The starting design is a nanobody that lies against a largely hydrophobic surface of an AMP-binding protein from Staphylococcaceae, or possibly a single domain of that protein.

Target sequence: MKDIVYSLIENEKNYPDQIAIRHNDETINYRELNQYTNRLAELIKDSQSPLIVYGHMSPYMIVGMLASLKAGCGYVPIDVSMPEDRISSIIEKVEPDYTLNTTESLLDIKHNHIFDLNIFNDMDTS

Starting nanobody: QVQLVESGGGLVQAGGSLRLSCTASGYTFDDLDAAWYRQAPGKERELVAAIIFNILIIYADSVKGRFTISRDNTKNTVSLQMDSLKPEDTAVYYCNAWFWSYEDGTMGNFWGQGTQVTVSS

In silico complex, binder last:
Amino acid sequence: MKDIVYSLIENEKNYPDQIAIRHNDETINYRELNQYTNRLAELIKDSQSPLIVYGHMSPYMIVGMLASLKAGCGYVPIDVSMPEDRISSIIEKVEPDYTLNTTESLLDIKHNHIFDLNIFNDMDTS
Amino acid sequence: QVQLVESGGGLVQAGGSLRLSCTASGYTFDDLDAAWYRQAPGKERELVAAIIFNILIIYADSVKGRFTISRDNTKNTVSLQMDSLKPEDTAVYYCNAWFWSYEDGTMGNFWGQGTQVTVSS
Repeated sequence: MKDIVYSLIENEKNYPDQIAIRHNDETINYRELNQYTNRLAELIKDSQSPLIVYGHMSPYMIVGMLASLKAGCGYVPIDVSMPEDRISSIIEKVEPDYTLNTTESLLDIKHNHIFDLNIFNDMDTS
Repeated sequence: QVQLVESGGGLVQAGGSLRLSCTASGYTFDDLDAAWYRQAPGKERELVAAIIFNILIIYADSVKGRFTISRDNTKNTVSLQMDSLKPEDTAVYYCNAWFWSYEDGTMGNFWGQGTQVTVSS
């Protein structure tokens, strides 16, 4: 996993405008990937628990994963298809400080600060 | 337990092709992220290719344009298509996979035994 993070950082240097992630019509180039992951890593830098990354095949699932590795807290991916009782069990065990919700759906998790994708919007104006 | 078994290695002439496969047992690759690593004698293991969440694909610079990583969920495999092989591609190739174990509350990280690839001039 550490080698993958290093590879992505190296690609930002060498290929900043190349597409890093493409899913359907959504794309993120390496410059954006680095900017988004740095933004989220700063927001979660004080986390005592893994970041919950909630969604399904969104490029922002990758942003959540990489940001958690940059911040040093780790991550727990949760797919939207997961039953609510299982999600509750995981939350109780993990005790997350933060969640990144990559979907447009409302996510109700007790005792947890939930970020949505709006945290990246100001970065898209460059 | 999750076990990874590589196959498809062997001897090939320079310019040739091989297809490596990694088959998981005890788990499906739908829930796994995967990578191929390689290690030549006397050298450190290096990342060759990775596929994460079925979306992000990463290649080492030395293999870009020649190698292709892919998943086949019907066969529960991750494959590495290696074209235009060079003698410097000679190494043991390792399958690596990881997933979050909700039951254990930890991340599982698994390695195959490796498969030898030898490219002759």

Numbering runs sequentially along each chain, with no antibody scheme applied. Binder framework residues Y37 and L47 rest against target D3 and I4. In CDR2, I52 and F53 cover the target helix bearing I62 and M65, while I58 meets target L8. In CDR3, W100, Y102 and M107 line the target strand from Y75 to P77. All structures and binding effects here are computed, and however plausible, none has been measured. Each trial is compared with the baseline, the best design up to that point.

Trial 1 is D104Y, with which the complex is predicted to hold together about as well as before. Binder D104 only grazes target K93, and the tyrosine finds no lasting partner. Binder I55 and L56 lose touch with target H23 and L8, respectively, at no evident cost. The baseline stays.

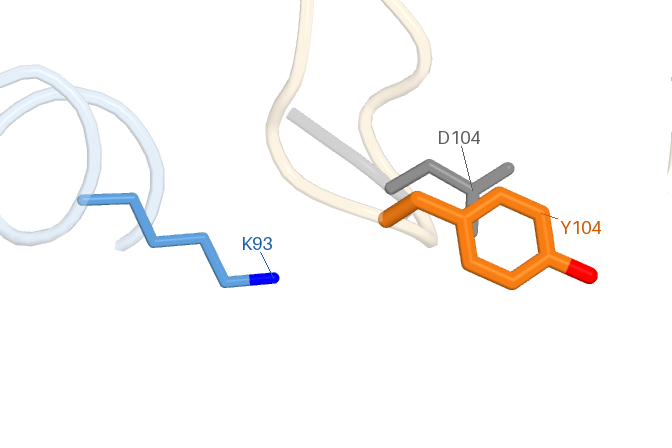
D104Y near target K93, with the old side chain in gray, the new one in orange and target residues in blue. Here and below, any dashes link polar atoms that lie close in one sampled model; the text counts only contacts that most of the models share.

Trial 2 pairs Y102F with M107V, and the variant's predicted grip on the target is far looser. In the baseline, binder Y102 lies against target V76, M82 and I90 and hydrogen-bonds to the P77 backbone, while binder M107 leans on target Y75. The variant cannot be placed reliably. Phenylalanine lacks the hydroxyl and valine has less reach than methionine, so either could be responsible. Neither is kept.

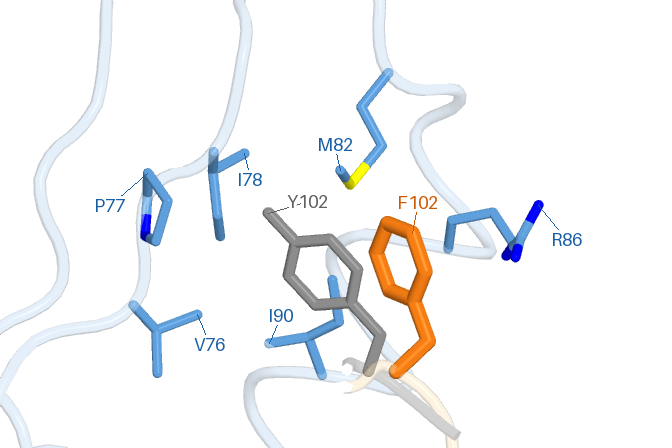
Y102F beside target V76, P77, M82 and I90.

Trial 3 introduces Y102S, and the modelled interaction weakens. Serine hydrogen-bonds to target R86 but gives up the ring's hydrophobic contacts and the bond to the target P77 backbone. Binder L56 also leaves target L8. A hydroxyl on so short a side chain seems unable to stand in for tyrosine, so Y102 remains.

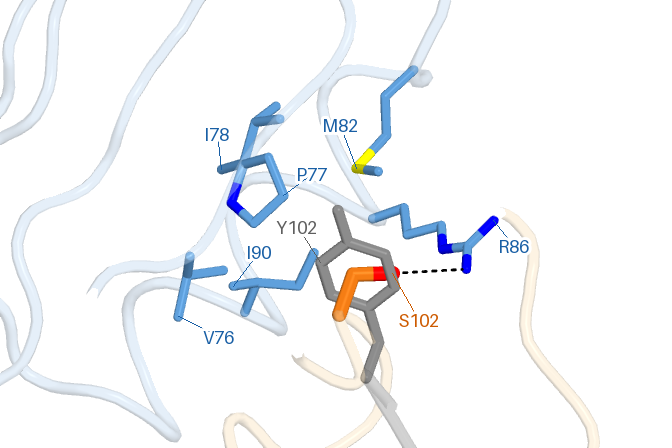
Y102S among target P77, M82, R86 and I90.

Trial 4 combines I58N and W100F, and computationally this binder compares favorably with the baseline. Binder position 58 trades its contact with target L8 for a backbone-to-backbone hydrogen bond with target A20, on a strand. Binder F100 covers target V76 and P77 as the tryptophan did.

The framework also settles differently: Y37 hydrogen-bonds to the target I4 backbone, R45 forms a salt bridge with target D3, and L47 meets target S7. Meanwhile, binder A50 and I52 leave target I4, and binder I55 leaves target I21. This new seating may underlie the gain, though the trial cannot divide credit between the mutations. Both enter the baseline.

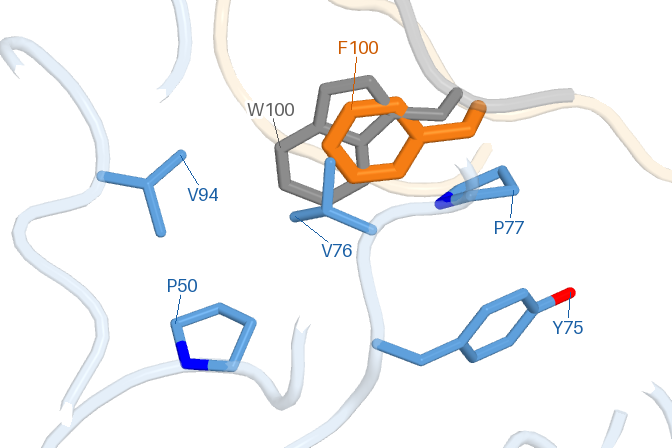
W100F next to target Y75, V76 and P77.

Trial 5 is M107H, which will likely enhance engagement with the target. Like methionine, the histidine touches target M1 and Y75, but its ring nitrogen adds a hydrogen bond to the Y75 backbone. Satisfying a polar group on the strand while preserving the packing plausibly outweighs the contact lost between binder Y102 and target V76. H107 is carried forward.

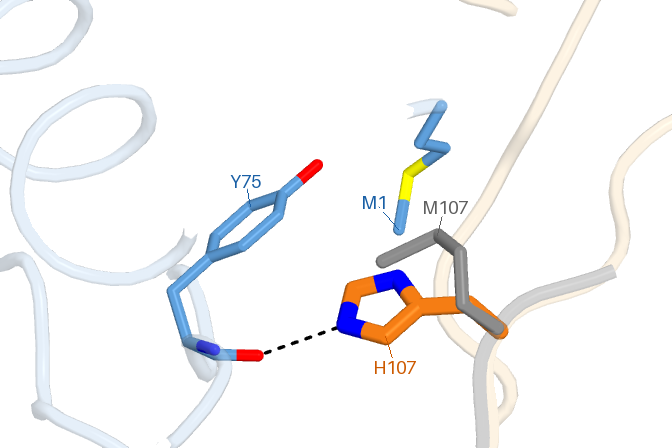
M107H alongside target M1 and Y75.

Trial 6 makes N58Q and N109V, and owing to this pair, the modelled complex weakens sharply. Beforehand, binder N58 bonds to target A20 and binder N109 touches target M1. Afterward, there is no trustworthy pose to inspect. Glutamine lengthens one side chain and valine removes an amide from the other, but which matters is unresolved. Both asparagines stay.

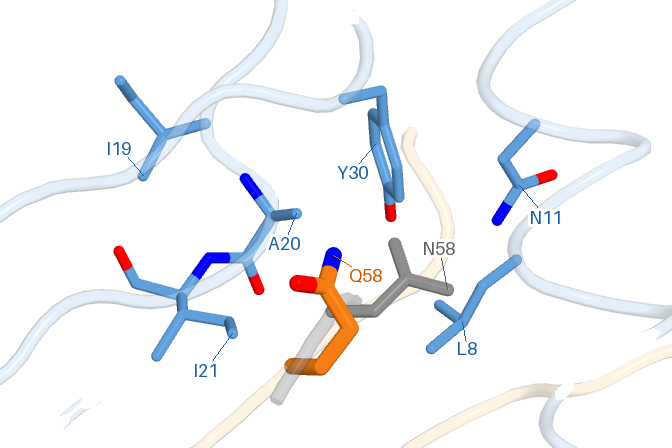
N58Q near target I19, A20 and I21, with the variant laid onto the earlier design's pose.

Trial 7 is G105L, and the variant's computed grip is tighter than before. Binder G105, having no side chain, only skims target K93. Leucine reaches both K93 and V94 on that target helix. Lysine's long hydrocarbon stem and the neighboring valine offer a nonpolar surface, and covering it probably accounts for the gain. L105 joins the baseline.

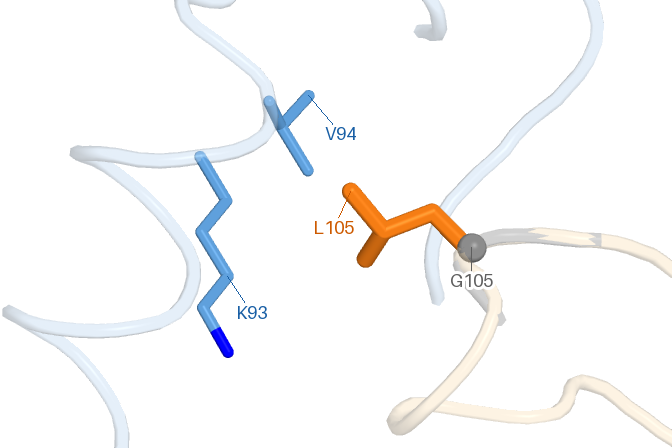
G105L beside target K93 and V94.

Trial 8 brings in F53R, and the predicted interaction weakens. Binder F53 sits among target M61, I62, M65, Y75 and P77. Arginine retains M61 and I62 and hydrogen-bonds to the target H56 backbone, but abandons the rest. Binder Y37 switches its bond from target I4 to D3, and binder L47 and N54 leave target S7 and M57. A charged, flexible side chain appears to fill this hydrophobic hollow less well than a ring does. F53 is retained.

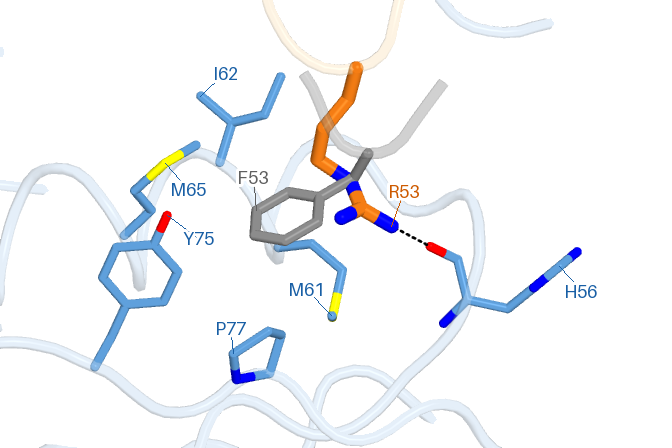
F53R among target H56, M61, I62, M65, Y75 and P77.

Trial 9 is the reversion N58I, which in the computation binds far less favorably than the baseline. Isoleucine returns to target L8, and the backbone bond and packing with target A20 disappear. Binder I55 and L56 regain contact with target I21, but the links from binder Y37 and L47 to target I4 and S7 go, as does that from binder I52 to target I62.

Because the A20 bond uses main-chain atoms, asparagine presumably acts indirectly, allowing a seating that isoleucine disfavors. This suggests that I58N contributed in trial 4, although the surrounding sequence has since changed. N58 stays.

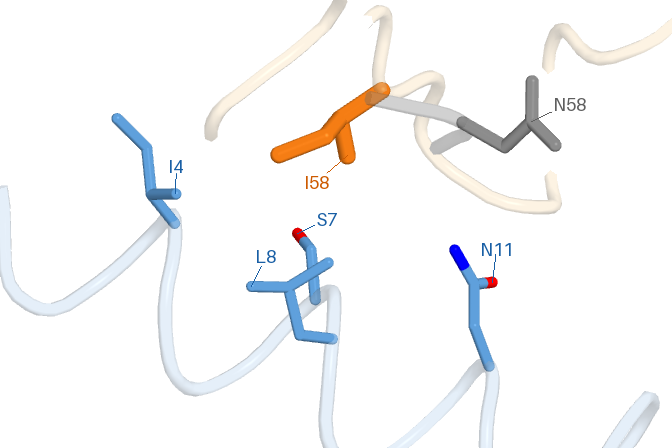
N58I near target I4, S7, L8 and N11, with the old binder laid onto the new pose.

Trial 10 couples N58I with G108Q, and engagement with the target is likely to be impaired. Binder I58 again exchanges target A20 for L8, and binder Y37 and L47 again lose their hold on target I4 and S7. Binder position 108 has no stable target partner as either glycine or glutamine. The contacts do not explain why the drop is milder than with N58I alone. The pair is set aside.

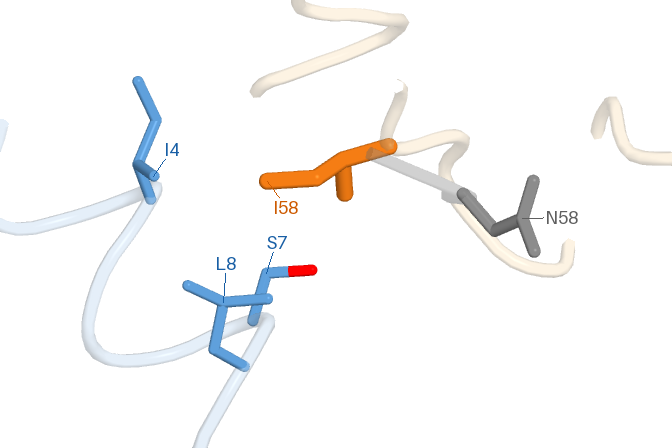
N58I close to target I4, S7 and L8, with the old binder laid onto the new pose.

Trial 11 is I57M, owing to which the predicted complex becomes much weaker. Binder I57 rests against target I62, whereas methionine merely brushes target A20. Binder F53 loses target P77, and the framework slips, with Y37 bonding to target D3 in place of I4 and L47 leaving target S7. Isoleucine's compact, branched shape may brace CDR2 in a way that the more flexible methionine cannot. The baseline keeps I57.

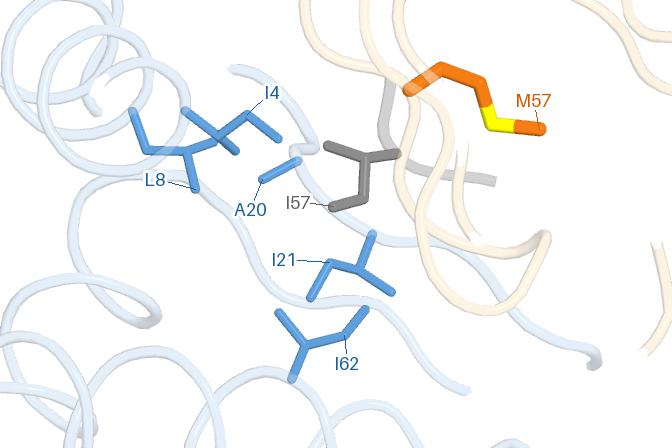
I57M amid target L8, A20, I21 and I62.

Trial 12 joins I57M and N58I, and the variant's modelled grip is much looser. Binder M57 gives up target I62 and only grazes target Y30, while binder I58 moves from target A20 to L8. Binder A50 and I55 pick up target I4 and I21, but binder Y37 loses its backbone bond and binder I52 leaves target I62. Each mutation is costly alone, and neither rescues the other, so neither is adopted.

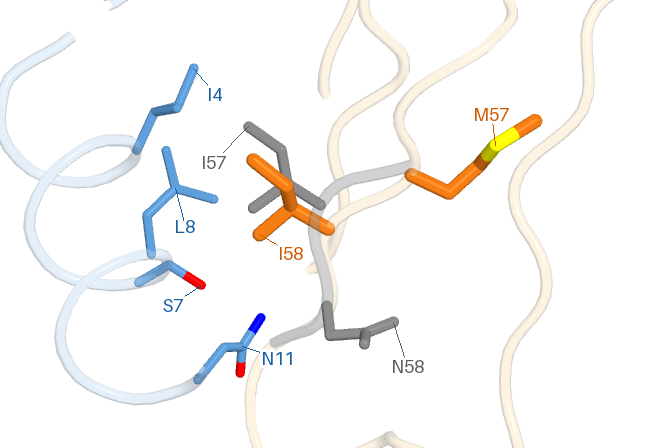
I57M with N58I near target I4, S7, L8 and N11, with the old binder laid onto the new pose.

Trial 13 introduces Y102W, and the computed interaction weakens. Tryptophan keeps binder Y102's contacts with target M82 and I90 and spreads onto V76 and P77, but makes no hydrogen bond to the P77 backbone. Broader hydrophobic coverage apparently does not replace that well-placed bond. Tyrosine is kept.

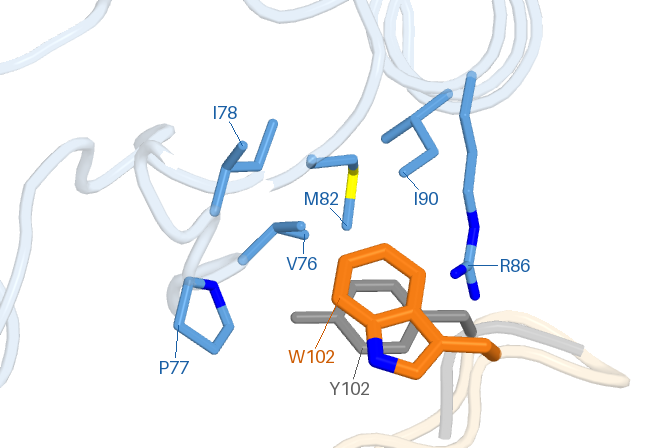
Y102W against target V76, P77, M82 and I90.

Trial 14 is Y102V, which computationally compares unfavorably with the baseline. Valine touches target R86 and I90 but loses M82 and the P77 backbone bond. Every replacement at binder position 102 that can be placed lacks this bond, which suggests that the site needs tyrosine's combination of reach and hydroxyl. Y102 stays.

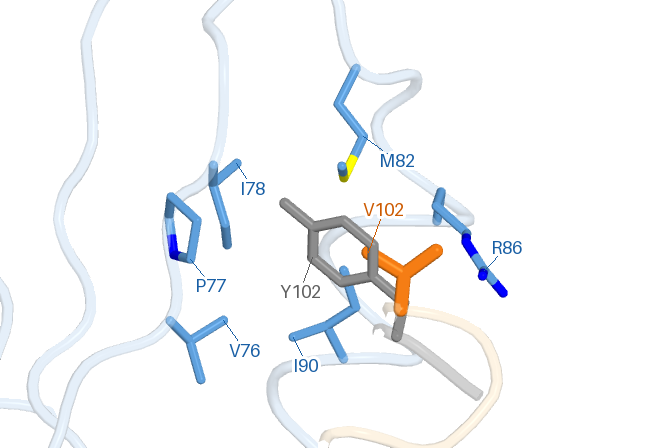
Y102V near target P77, M82, R86 and I90.

Trial 15 is G108Q alone, which is expected to impair engagement. Neither residue makes a sustained target contact, yet binder Y37 loses its bond to the target I4 backbone and binder W111 leaves target D3. Local contacts offer no explanation, though glycine may permit a CDR3 shape that glutamine strains. G108 is retained.

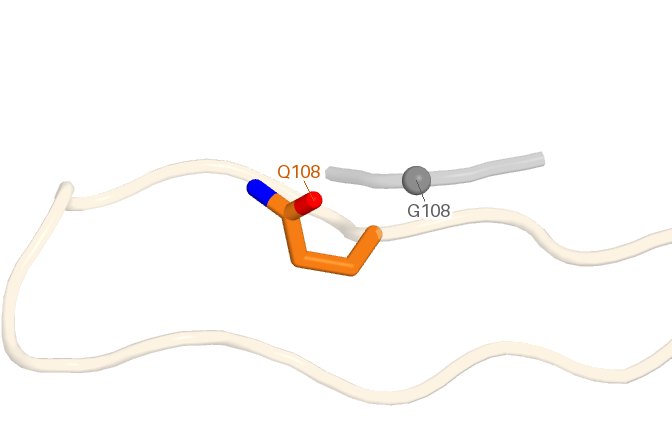
G108Q, with no target residue close enough to be drawn.

The best design overall is the baseline from trial 7, carrying I58N, W100F, G105L and M107H. Its modelled interface is confident, and it is predicted to bind far better than the start.

Final nanobody: QVQLVESGGGLVQAGGSLRLSCTASGYTFDDLDAAWYRQAPGKERELVAAIIFNILINYADSVKGRFTISRDNTKNTVSLQMDSLKPEDTAVYYCNAWFFSYEDLTHGNFWGQGTQVTVSS

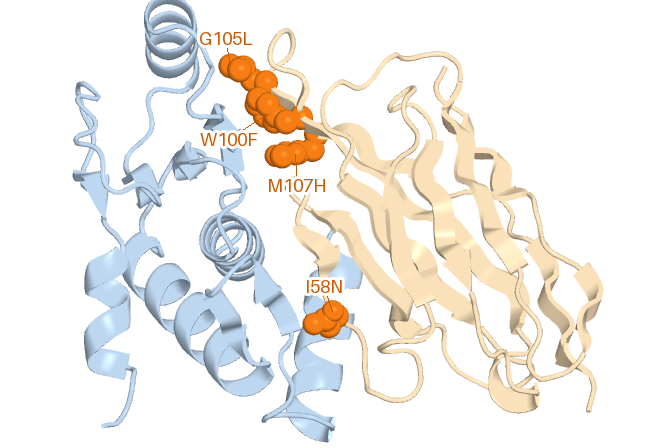
The whole final complex, with the target in pale blue, the binder in pale orange and side chains that differ from the start as orange spheres.

For this target, the predictions favor hydrophobic cover combined with hydrogen bonds to the target's backbone. In CDR2, they favor an aromatic F53 in the hollow around target M61, I62 and M65, a branched I57 against target I62, and N58 beside target A20. Binder I52 and I55 complete the cover of I62, while framework Y37, L47 and W111 hold the target helix from D3 to S7.

In CDR3, they favor Y102 and H107, whose rings both pack and bond to the backbone at target P77 and Y75, along with a nonpolar L105 over target K93 and V94. Phenylalanine serves at binder position 100, though its own benefit is never isolated, and position 104 accepts aspartate or tyrosine.

The substitutions to avoid in the binder, on these predictions, are arginine at 53, methionine at 57, isoleucine at 58, glutamine at 108, and serine, valine or tryptophan at 102. The pairs Y102F with M107V and N58Q with N109V are also disfavored. Added hydrophobic contact looks useful here when it leaves the backbone bonds and the binder's seating intact.